The target was an SMI1/KNR4 family protein from Escherichia, and the sequence used may cover just one domain of it.

Target sequence: MKLKKALDYTFLINKLKAQGIIFYAGLSEAEITAIEQTFNFRFPLDYKAFLHNALPATEGFIHWRQTLHSGKMEREVKQRLKIPLDGILYDVMKNNFWFDIWGEKLLNLDSRKDHFDKISNQCPVLIPLYKHRYMSTSSYTGGNPVYSIYNSDIICAGNDLSSWIKTEFNLSLPGNYQTDKKPVQFWDDFL

Its site consisted of strands bearing both hydrophobic and polar side chains, bordered by loops and by helices rich in acidic and aromatic residues. The binder was an 82-residue minibinder.

Starting sequence: MVELTPERLARKLLKLAERFGKEGDEKLEHARRAAERYEEYRDDPEEFVRLIREAFLEWAKGNPEAELRVRAAFDRYEARRR

Predicted structure:
Amino acid sequence: MKLKKALDYTFLINKLKAQGIIFYAGLSEAEITAIEQTFNFRFPLDYKAFLHNALPATEGFIHWRQTLHSGKMEREVKQRLKIPLDGILYDVMKNNFWFDIWGEKLLNLDSRKDHFDKISNQCPVLIPLYKHRYMSTSSYTGGNPVYSIYNSDIICAGNDLSSWIKTEFNLSLPGNYQTDKKPVQFWDDFL
Amino acid sequence: MVELTPERLARKLLKLAERFGKEGDEKLEHARRAAERYEEYRDDPEEFVRLIREAFLEWAKGNPEAELRVRAAFDRYEARRR
């Protein structure tokens, strides 16, 4: 019987270490729970398993453990969570960005902001992953796409966590890493 | 749902060029002009997409983030056509 490759990140982590990425000990279940409570989201199971296995510490990664021990770091990550929607809002307010399917673009800026807020109210939460990369939380069991976000300029940087890691860090891995991208409400409209 | 047409693809690429491009870049100017001619290719959208893919990939060489974003735009466009 061969084990399914889902949720086994030891191999990928060892490849990342070989490329010079530094890891700390993985997050405990208690640490994960505390982070989820602090920031009001749940890690999808694949990202949770990755973080439980080892915590990446190289520049660009999110220092999740440190958010439990530093108010400054906690505030920085809370701000990071707002960046995807705040970036779109900036383009809405300053660069006249508006999809026709959102309805009429109001000329009054306060009303336009209120309308955008209603449109985006139910969108899936994106959590920061690495640099400008964010993972959707729309599927708790995992397989969520990873986006790269510069205001309203949003791309899919990977169809899931493993595919993103392979591409981002140019890993030469045996076999095919095949996944179809899961649809994500609201965010996919920007692709 | 926002439809991903060749025209919308071209607009995404032009926006990307604004973010990562610099003035005087001859490859960027070529790519911009190609993307702006989508009306000339109304009857041959596949040729339009081929032309802008060539132009934008050539411009994006040497800039890893721009190259990633150009490739992602075309990969998404191709995936949604299936």
């Amino acid at each position: 019987m061969k084990l399914k490759k889902a949720l086994d990140y030891t191999f990928l982590i060892n490849k990342l270490k070989a490329q010079g990425i530094i890891f700390y000990a993985g997050l405990s279940e208690a640490e994960i729970t505390a982070i989820e409570q602090t920031f009001n989201f749940r890690f999808p199971l694949d990202y949770k398993a990755f973080l439980h296995n080892a915590l990446p510490a190289t520049e660009g990664f999110i220092h999740w453990r440190q958010t439990l021990h530093s108010g400054k770091m906690e505030r920085e990550v809370k701000q990071r969570l707002k960046i995807p929607l705040d970036g779109i809002l900036y383009d809405v307010m300053k660069n006249n960005f508006w999809f026709d399917i959102w309805g009429e673009k109001l000329l009054n800026l306060d009303s336009r902001k209120d309308h955008f807020d209603k449109i985006s109210n139910q969108c899936p939460v994106l959590i920061p992953l690495y640099k400008h990369r964010y993972m959707s939380t729309s599927s708790y069991t995992g397989g969520n796409p990873v986006y790269s976000i510069y205001n309203s300029d949003i791309i899919c940087a990977g169809n899931d966590l493993s595919s993103w890691i392979k591409t981002e860090f140019n890993l030469s891995l045996p076999g095919n890493y095949q996944t179809d991208k899961k649809p994500v409400q609201f965010w996919d409209d920007f692709l | 749902m926002v439809e991903l047409t060749p025209e919308r693809l071209a607009r995404k690429l032009l926006k990307l060029a604004e973010r990562f491009g610099k003035e005087g870049d001859e490859k960027l100017e070529h790519a911009r002009r190609a993307a702006e001619r989508y009306e000339e290719y109304r009857d041959d959208p596949e040729e339009f997409v081929r032309l802008i893919r060539e132009a934008f990939l050539e411009w994006a060489k040497g800039n890893p983030e721009a190259e990633l974003r150009v490739r992602a735009a075309f990969d998404r466009y191709e995936a949604r056509r299936r």

Every statement about binding here rests on a computed assessment of a modelled structure, and nothing was measured. Each candidate was made from the current lead, initially the starting design, and compared with it. All mutations were in the binder.

## Candidate 1: R19E

R19E, in helix 1, was predicted to weaken binding. It replaced a positive side chain with a negative one, which may have been unfavorable against an acidic site. Neither version could be placed reliably on the target, however, so no particular contact accounted for the result. The starting design remained the current lead.

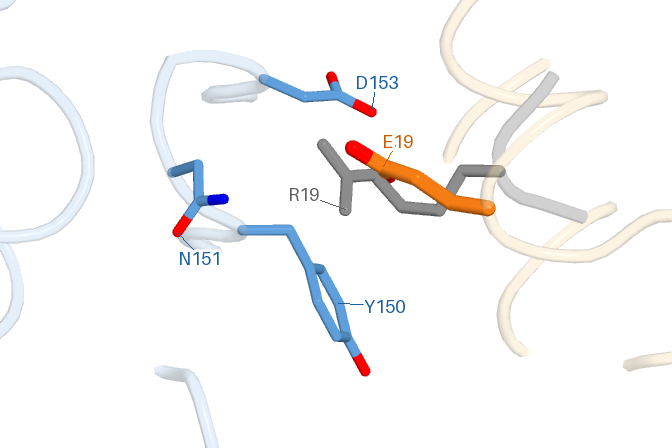
R19E is shown with the old side chain in gray, the new one in orange, and target residues Y150, N151 and D153 in blue. These views use one predicted model apiece and draw its polar contacts as dashes; the text follows the consensus of the predictions, so the two can differ.

## Candidate 2: E65Y

With E65Y in helix 4, the modelled interface deteriorated. A carboxylate gave way to a bulky aromatic ring, but the binder's position was uncertain before and after, leaving the cause open. The mutation was dropped.

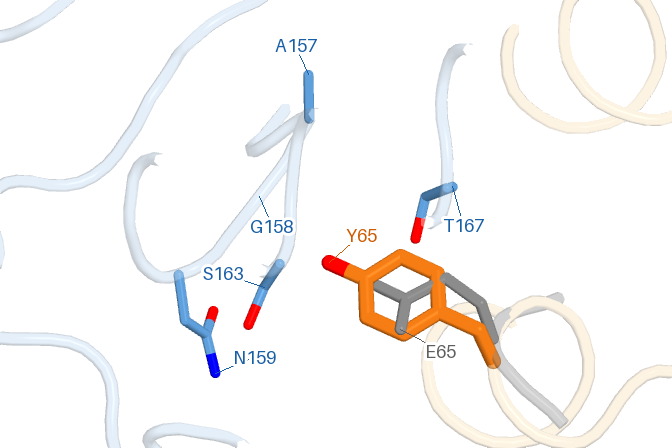
E65Y is shown near target residues A157, N159, S163 and T167, with the old binder laid onto the new pose.

## Candidate 3: V2N, K12L and A72L

Together, V2N in the N-terminal loop, K12L in helix 1 and A72L in helix 4 were expected to reduce affinity. They made a hydrophobic position polar, removed a positive charge and enlarged a small side chain, respectively. No dependable binding mode emerged, and the loss could not be assigned to any one of them. None was kept.

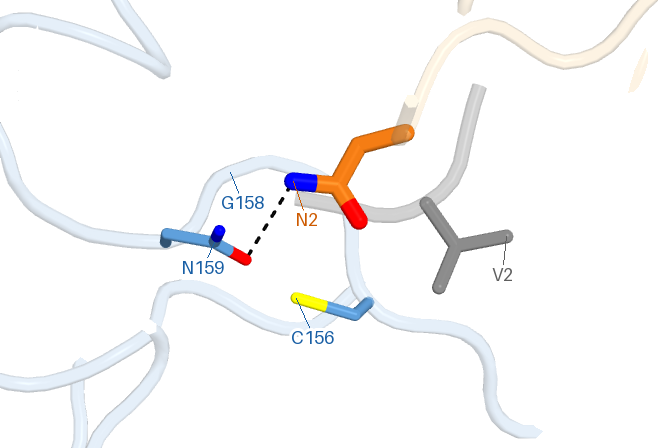
V2N appears with target residues C156, G158 and N159, with the old binder superimposed on the new pose.

## Candidate 4: R69W

The helix 4 mutation R69W was predicted to weaken binding. Tryptophan put a large, rigid ring system where a flexible, charged chain had been. The placement of both versions was too doubtful to show why this fared worse, and the current lead stayed as it was.

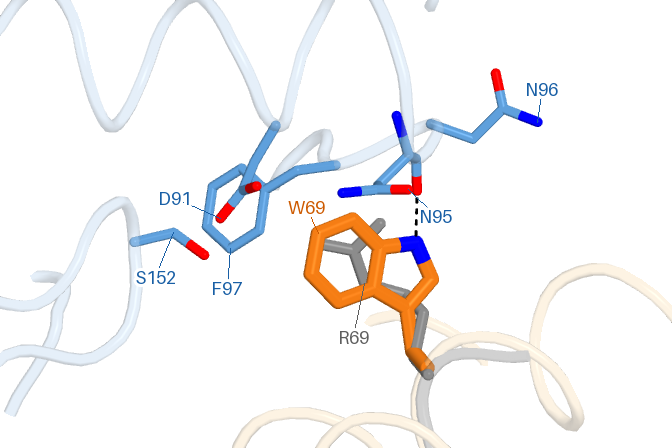
R69W is shown near target residues D91, N95, F97 and S152, with the old binder laid onto the new pose.

## Candidate 5: L68M

L68M, also in helix 4, left the expected affinity about the same. Methionine is hydrophobic and close to leucine in size, so a neutral result was chemically plausible, although there were no trustworthy contacts to compare. Leucine was retained.

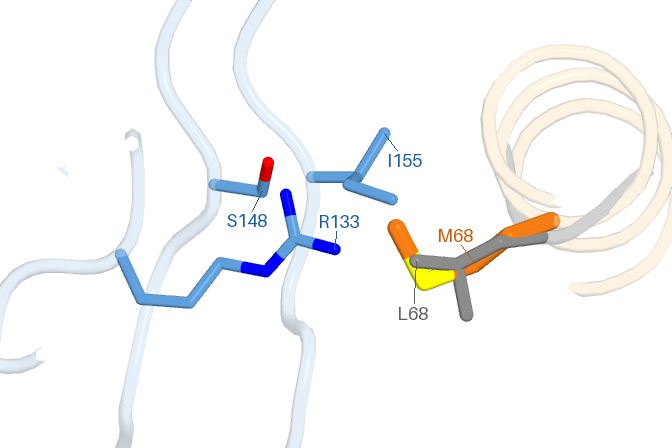
L68M is shown beside target residues R133, S148 and I155.

## Candidate 6: K12F

The modelled interface deteriorated when K12F was made in helix 1. Phenylalanine has neither the charge of lysine nor its hydrogen-bonding amine, but without a settled orientation for the binder, no lost partner could be identified. Lysine stayed.

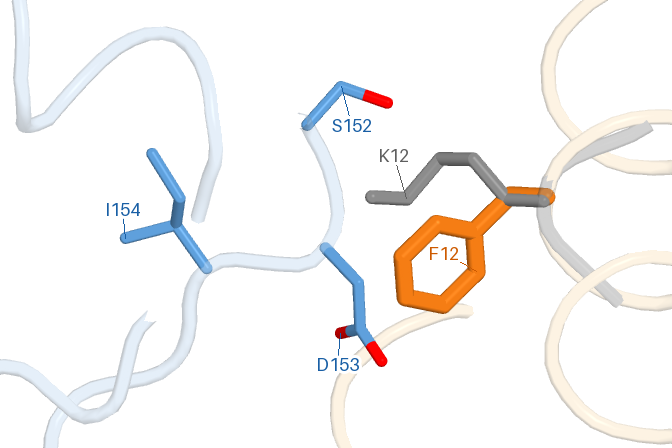
K12F appears with target residues S152, D153 and I154, with the old binder overlaid on the new pose.

## Candidate 7: E65L

E65L, in helix 4, was expected to reduce affinity. Leucine generally suits a helix, so the loss of the acidic group seemed a likelier cause than damage to the fold. The modelled complexes were too uncertain to confirm this, and the mutation was set aside.

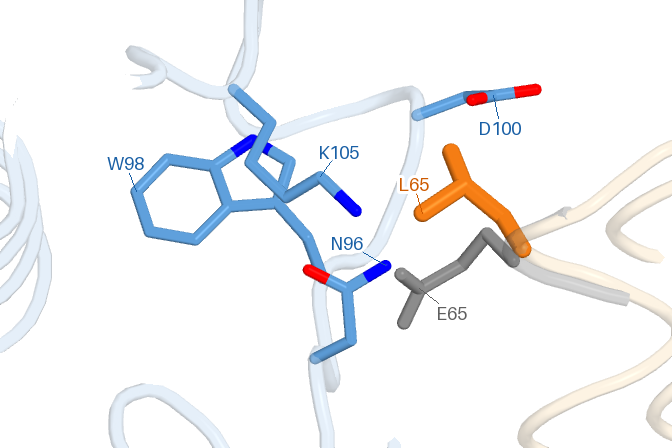
E65L is shown near target residues N96, W98, D100 and K105, with the old binder laid onto the new pose.

## Candidate 8: E65S

For E65S, the prediction was weaker binding. Again there was no reliable placement to interpret. Aromatic, aliphatic and small polar replacements had now all fared worse, which suggested that glutamate itself mattered at this helix 4 position. It was left in place.

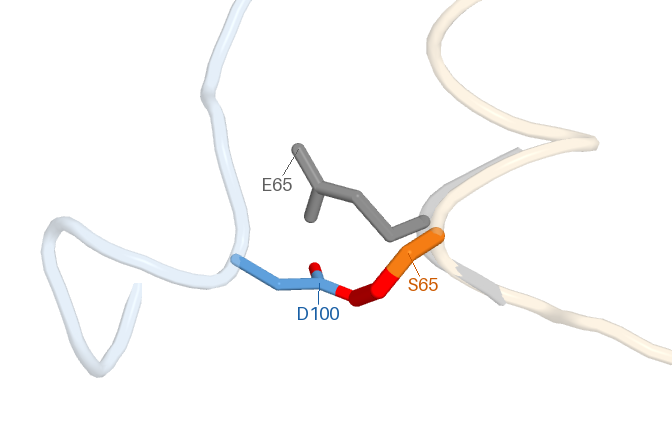
E65S appears with target residue D100, with the old binder superimposed on the new pose.

## Candidate 9: L4F, L16Y and L68K

The combination of L4F in the N-terminal loop, L16Y in helix 1 and L68K in helix 4 was predicted to weaken binding. Two leucines became aromatic and a third became charged. The binding mode remained unresolved and the separate effects could not be untangled, so the starting design continued as the current lead.

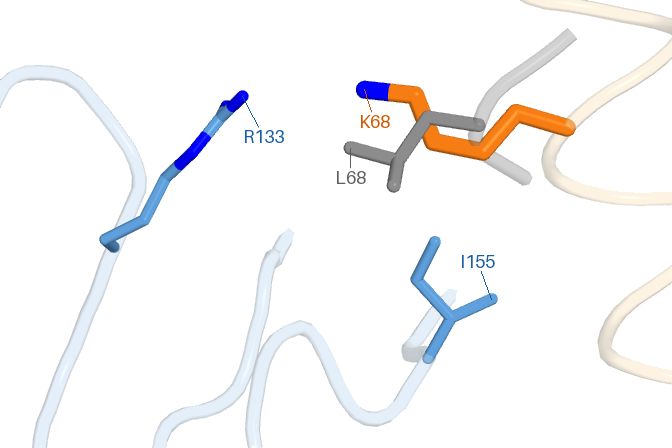
L68K is shown beside target residues R133 and I155.

## Candidate 10: R69H

R69H, in helix 4, was predicted to strengthen binding. With arginine the binder had lacked a well-defined position, whereas with histidine it settled against the target's strands. H69 formed a hydrogen bond to target S148 and rested against target S148, Y150 and I155.

A compact ring that can both pack and hydrogen bond appeared to suit this partly polar, partly hydrophobic patch. Arginine may have been too long or too highly charged, and the tryptophan of candidate 4 too bulky. This candidate became the current lead, and H69 was carried forward.

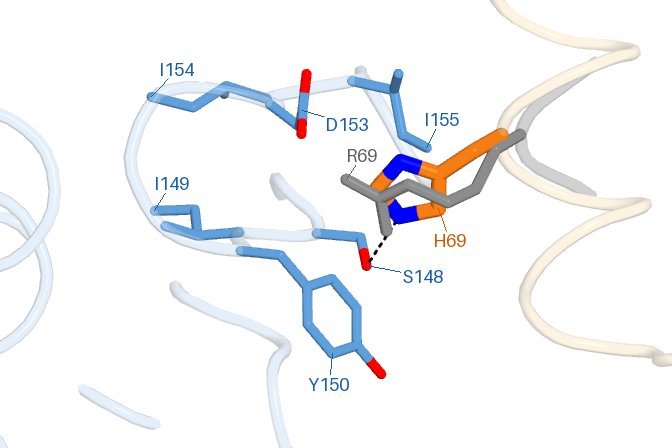
R69H is shown among target residues S148, Y150, D153 and I155.

## Candidate 11: K12Y

K12Y, in helix 1, was expected to reduce affinity sharply. In the current lead, K12 donated a hydrogen bond to the backbone of target F190. With tyrosine, the binder could no longer be placed with confidence.

Lysine's flexible reach and terminal amine probably helped to secure helix 1 against the target's C-terminal end. That reading also fitted K12F and the combination containing K12L. Lysine was kept.

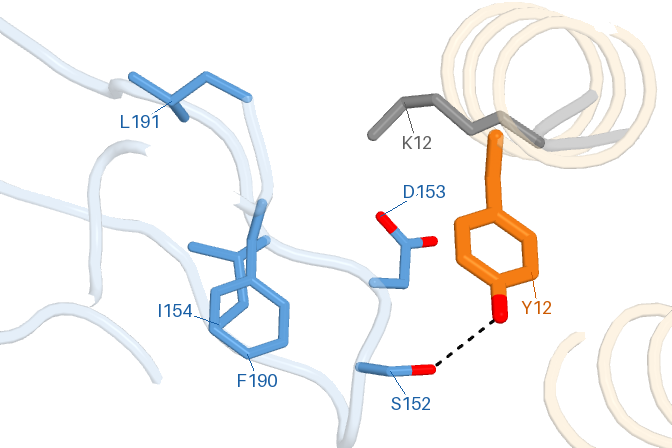
K12Y is shown with target residues D153, I154, F190 and L191.

## Candidate 12: R76A

After R76A in helix 4, predicted binding was essentially unchanged. Arginine had lain against target L191, and alanine still did. Elsewhere, binder K15 gained packing and a salt bridge with target D153, while binder R80 gained a hydrogen bond to the backbone of target D188.

The long, charged side chain therefore seemed dispensable, although the new contacts may have offset its loss. With no net gain, the current lead kept R76.

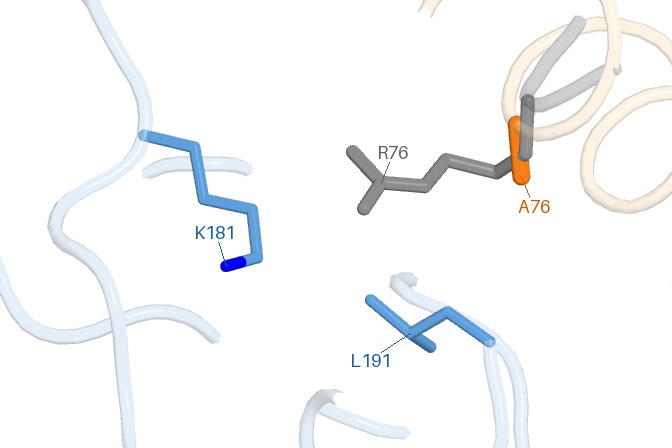
R76A is shown beside target residues K181 and L191.

## Candidate 13: E65I

With E65I in helix 4, the modelled interface deteriorated severely. E65 had formed a salt bridge with target R133 and a hydrogen bond to target Y150. An isoleucine side chain can make neither, and the variant lost its well-defined binding mode.

Glutamate also sat near the like charge of target E168, but its favorable contacts apparently outweighed that repulsion. This agreed with the results for tyrosine, leucine and serine, none of which can form a salt bridge. E65 stayed.

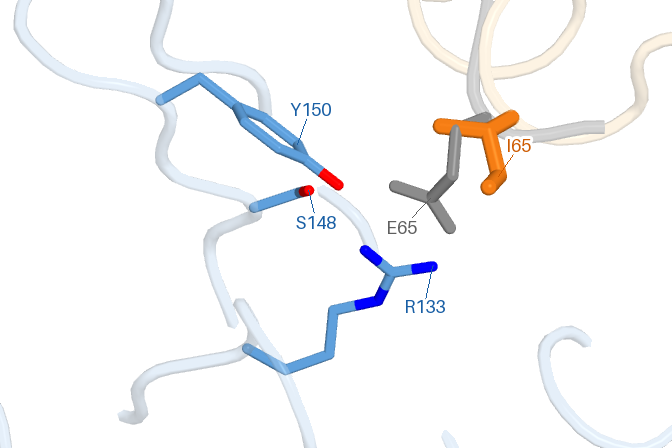
E65I appears with target residues R133, S148 and Y150, with the variant laid onto the earlier design's pose.

## Candidate 14: L16N, R53K and P64R

Made together, L16N in helix 1, R53K in helix 3 and P64R in helix 4 were expected to enhance affinity. P64 had made no consistent contact, whereas R64 formed a salt bridge with target E168 and a hydrogen bond to its backbone. L16 had pressed against target D153, which N16 only grazed. Position 53 had no lasting contact in either form.

Elsewhere, binder K12 gained a salt bridge with target D153 and a hydrogen bond to the backbone of target I154, and binder H69 gained a hydrogen bond to D153. The new charge pair at position 64 may have helped, and removing leucine may have opened D153 to polar partners. No variant isolated these effects, and all three mutations passed into the current lead.

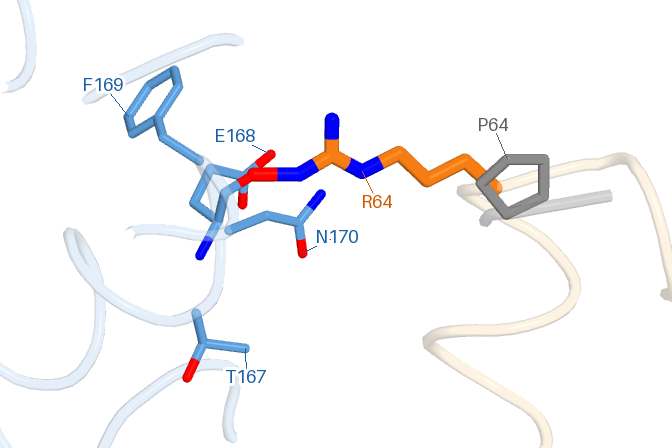
P64R is shown with target residues T167, E168, F169 and N170.

## Candidate 15: E23P

E23P, in the loop after helix 1, was predicted to strengthen binding greatly. Neither glutamate nor proline engaged the target in a sustained way, so contacts did not explain the gain. Proline restricts the backbone and might have steadied the loop and the adjoining helix. Removing a negative charge might also have helped against an acidic site. The candidate became the current lead.

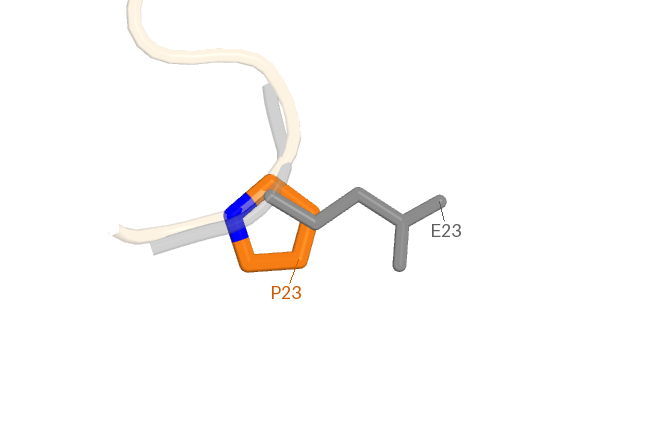
E23P is shown with no target residue close enough to be drawn.

## Candidate 16: L28R, R32L and A79R

When L28R and R32L in helix 2 were combined with A79R in helix 4, the modelled interface deteriorated. Positions 28 and 32 made no persistent target contact before or after. Unlike alanine, R79 reached the backbone of target L191 with a hydrogen bond. Binder R64 also gained a hydrogen bond to the backbone of target T167 and packing against target E168.

Against this, binder V2 lost its packing with target D189, and binder K12 lost its hydrogen bonds to the backbones of target I154 and F190. The binder may have shifted, trading valuable contacts for lesser ones, or the helix 2 mutations may have disturbed its fold. No single mutation could be blamed, and none was kept.

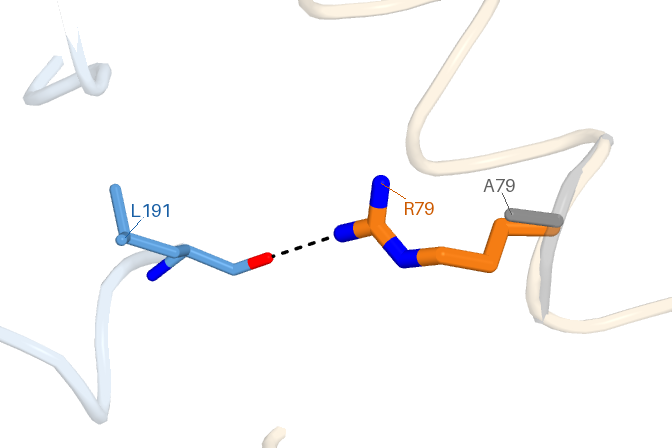
A79R appears with target residue L191, with the old binder laid onto the new pose.

## The final design and what the predictions favored

Candidate 15 was the best design overall, carrying L16N, E23P, R53K, P64R and R69H. It was predicted to bind far more strongly than the starting design, and its interface was modelled with confidence.

Final sequence: MVELTPERLARKLLKNAERFGKPGDEKLEHARRAAERYEEYRDDPEEFVRLIKEAFLEWAKGNREAELHVRAAFDRYEARRR

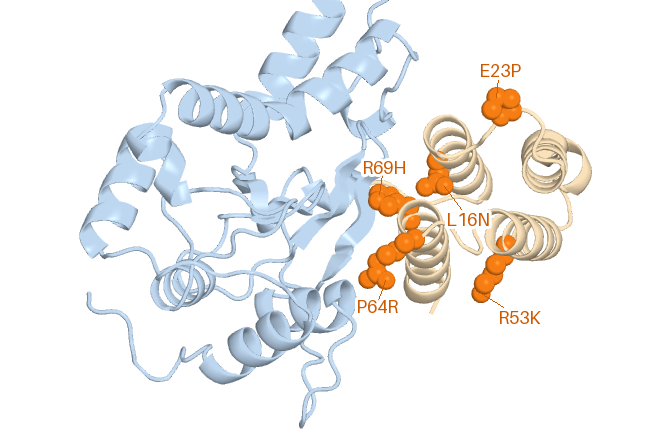
The whole final complex is shown with the target in pale blue, the binder in pale orange, and the side chains that differ from the start as orange spheres.

The predictions favored a binder that laid helix 4 against the target's strands. Position 69 called for a compact, hydrogen-bonding ring, with histidine bonding to target S148 and D153 while touching Y150 and I155. Position 65 called for glutamate to pair with target R133 and Y150. Nearby, the nonpolar binder residues L68 and A72 covered target I155. Binder R64 kept its hydrogen bond to the backbone of target E168, although its salt bridge was absent from the final model.

On helix 1, the predictions favored lysine at position 12, where it linked target D153 with the backbones of target I154 and F190. Binder K15 paired with target D91, binder R8 bonded to the backbone of target L191, and binder R19 and F20 lay against target Y150. From the N-terminal loop, binder V2 contacted target F99, I101 and D189. Of these supporting positions, only 19 was varied alone.

Away from the interface, proline was strongly favored at binder position 23. Methionine at 68 and alanine at 76 were tolerated without benefit. The predictions argued against replacing E65 with an uncharged residue, putting an aromatic ring at 12, placing tryptophan at 69 or reversing the charge at 19. They also suggested avoiding changes that added peripheral contacts at the expense of those made by binder V2 and K12.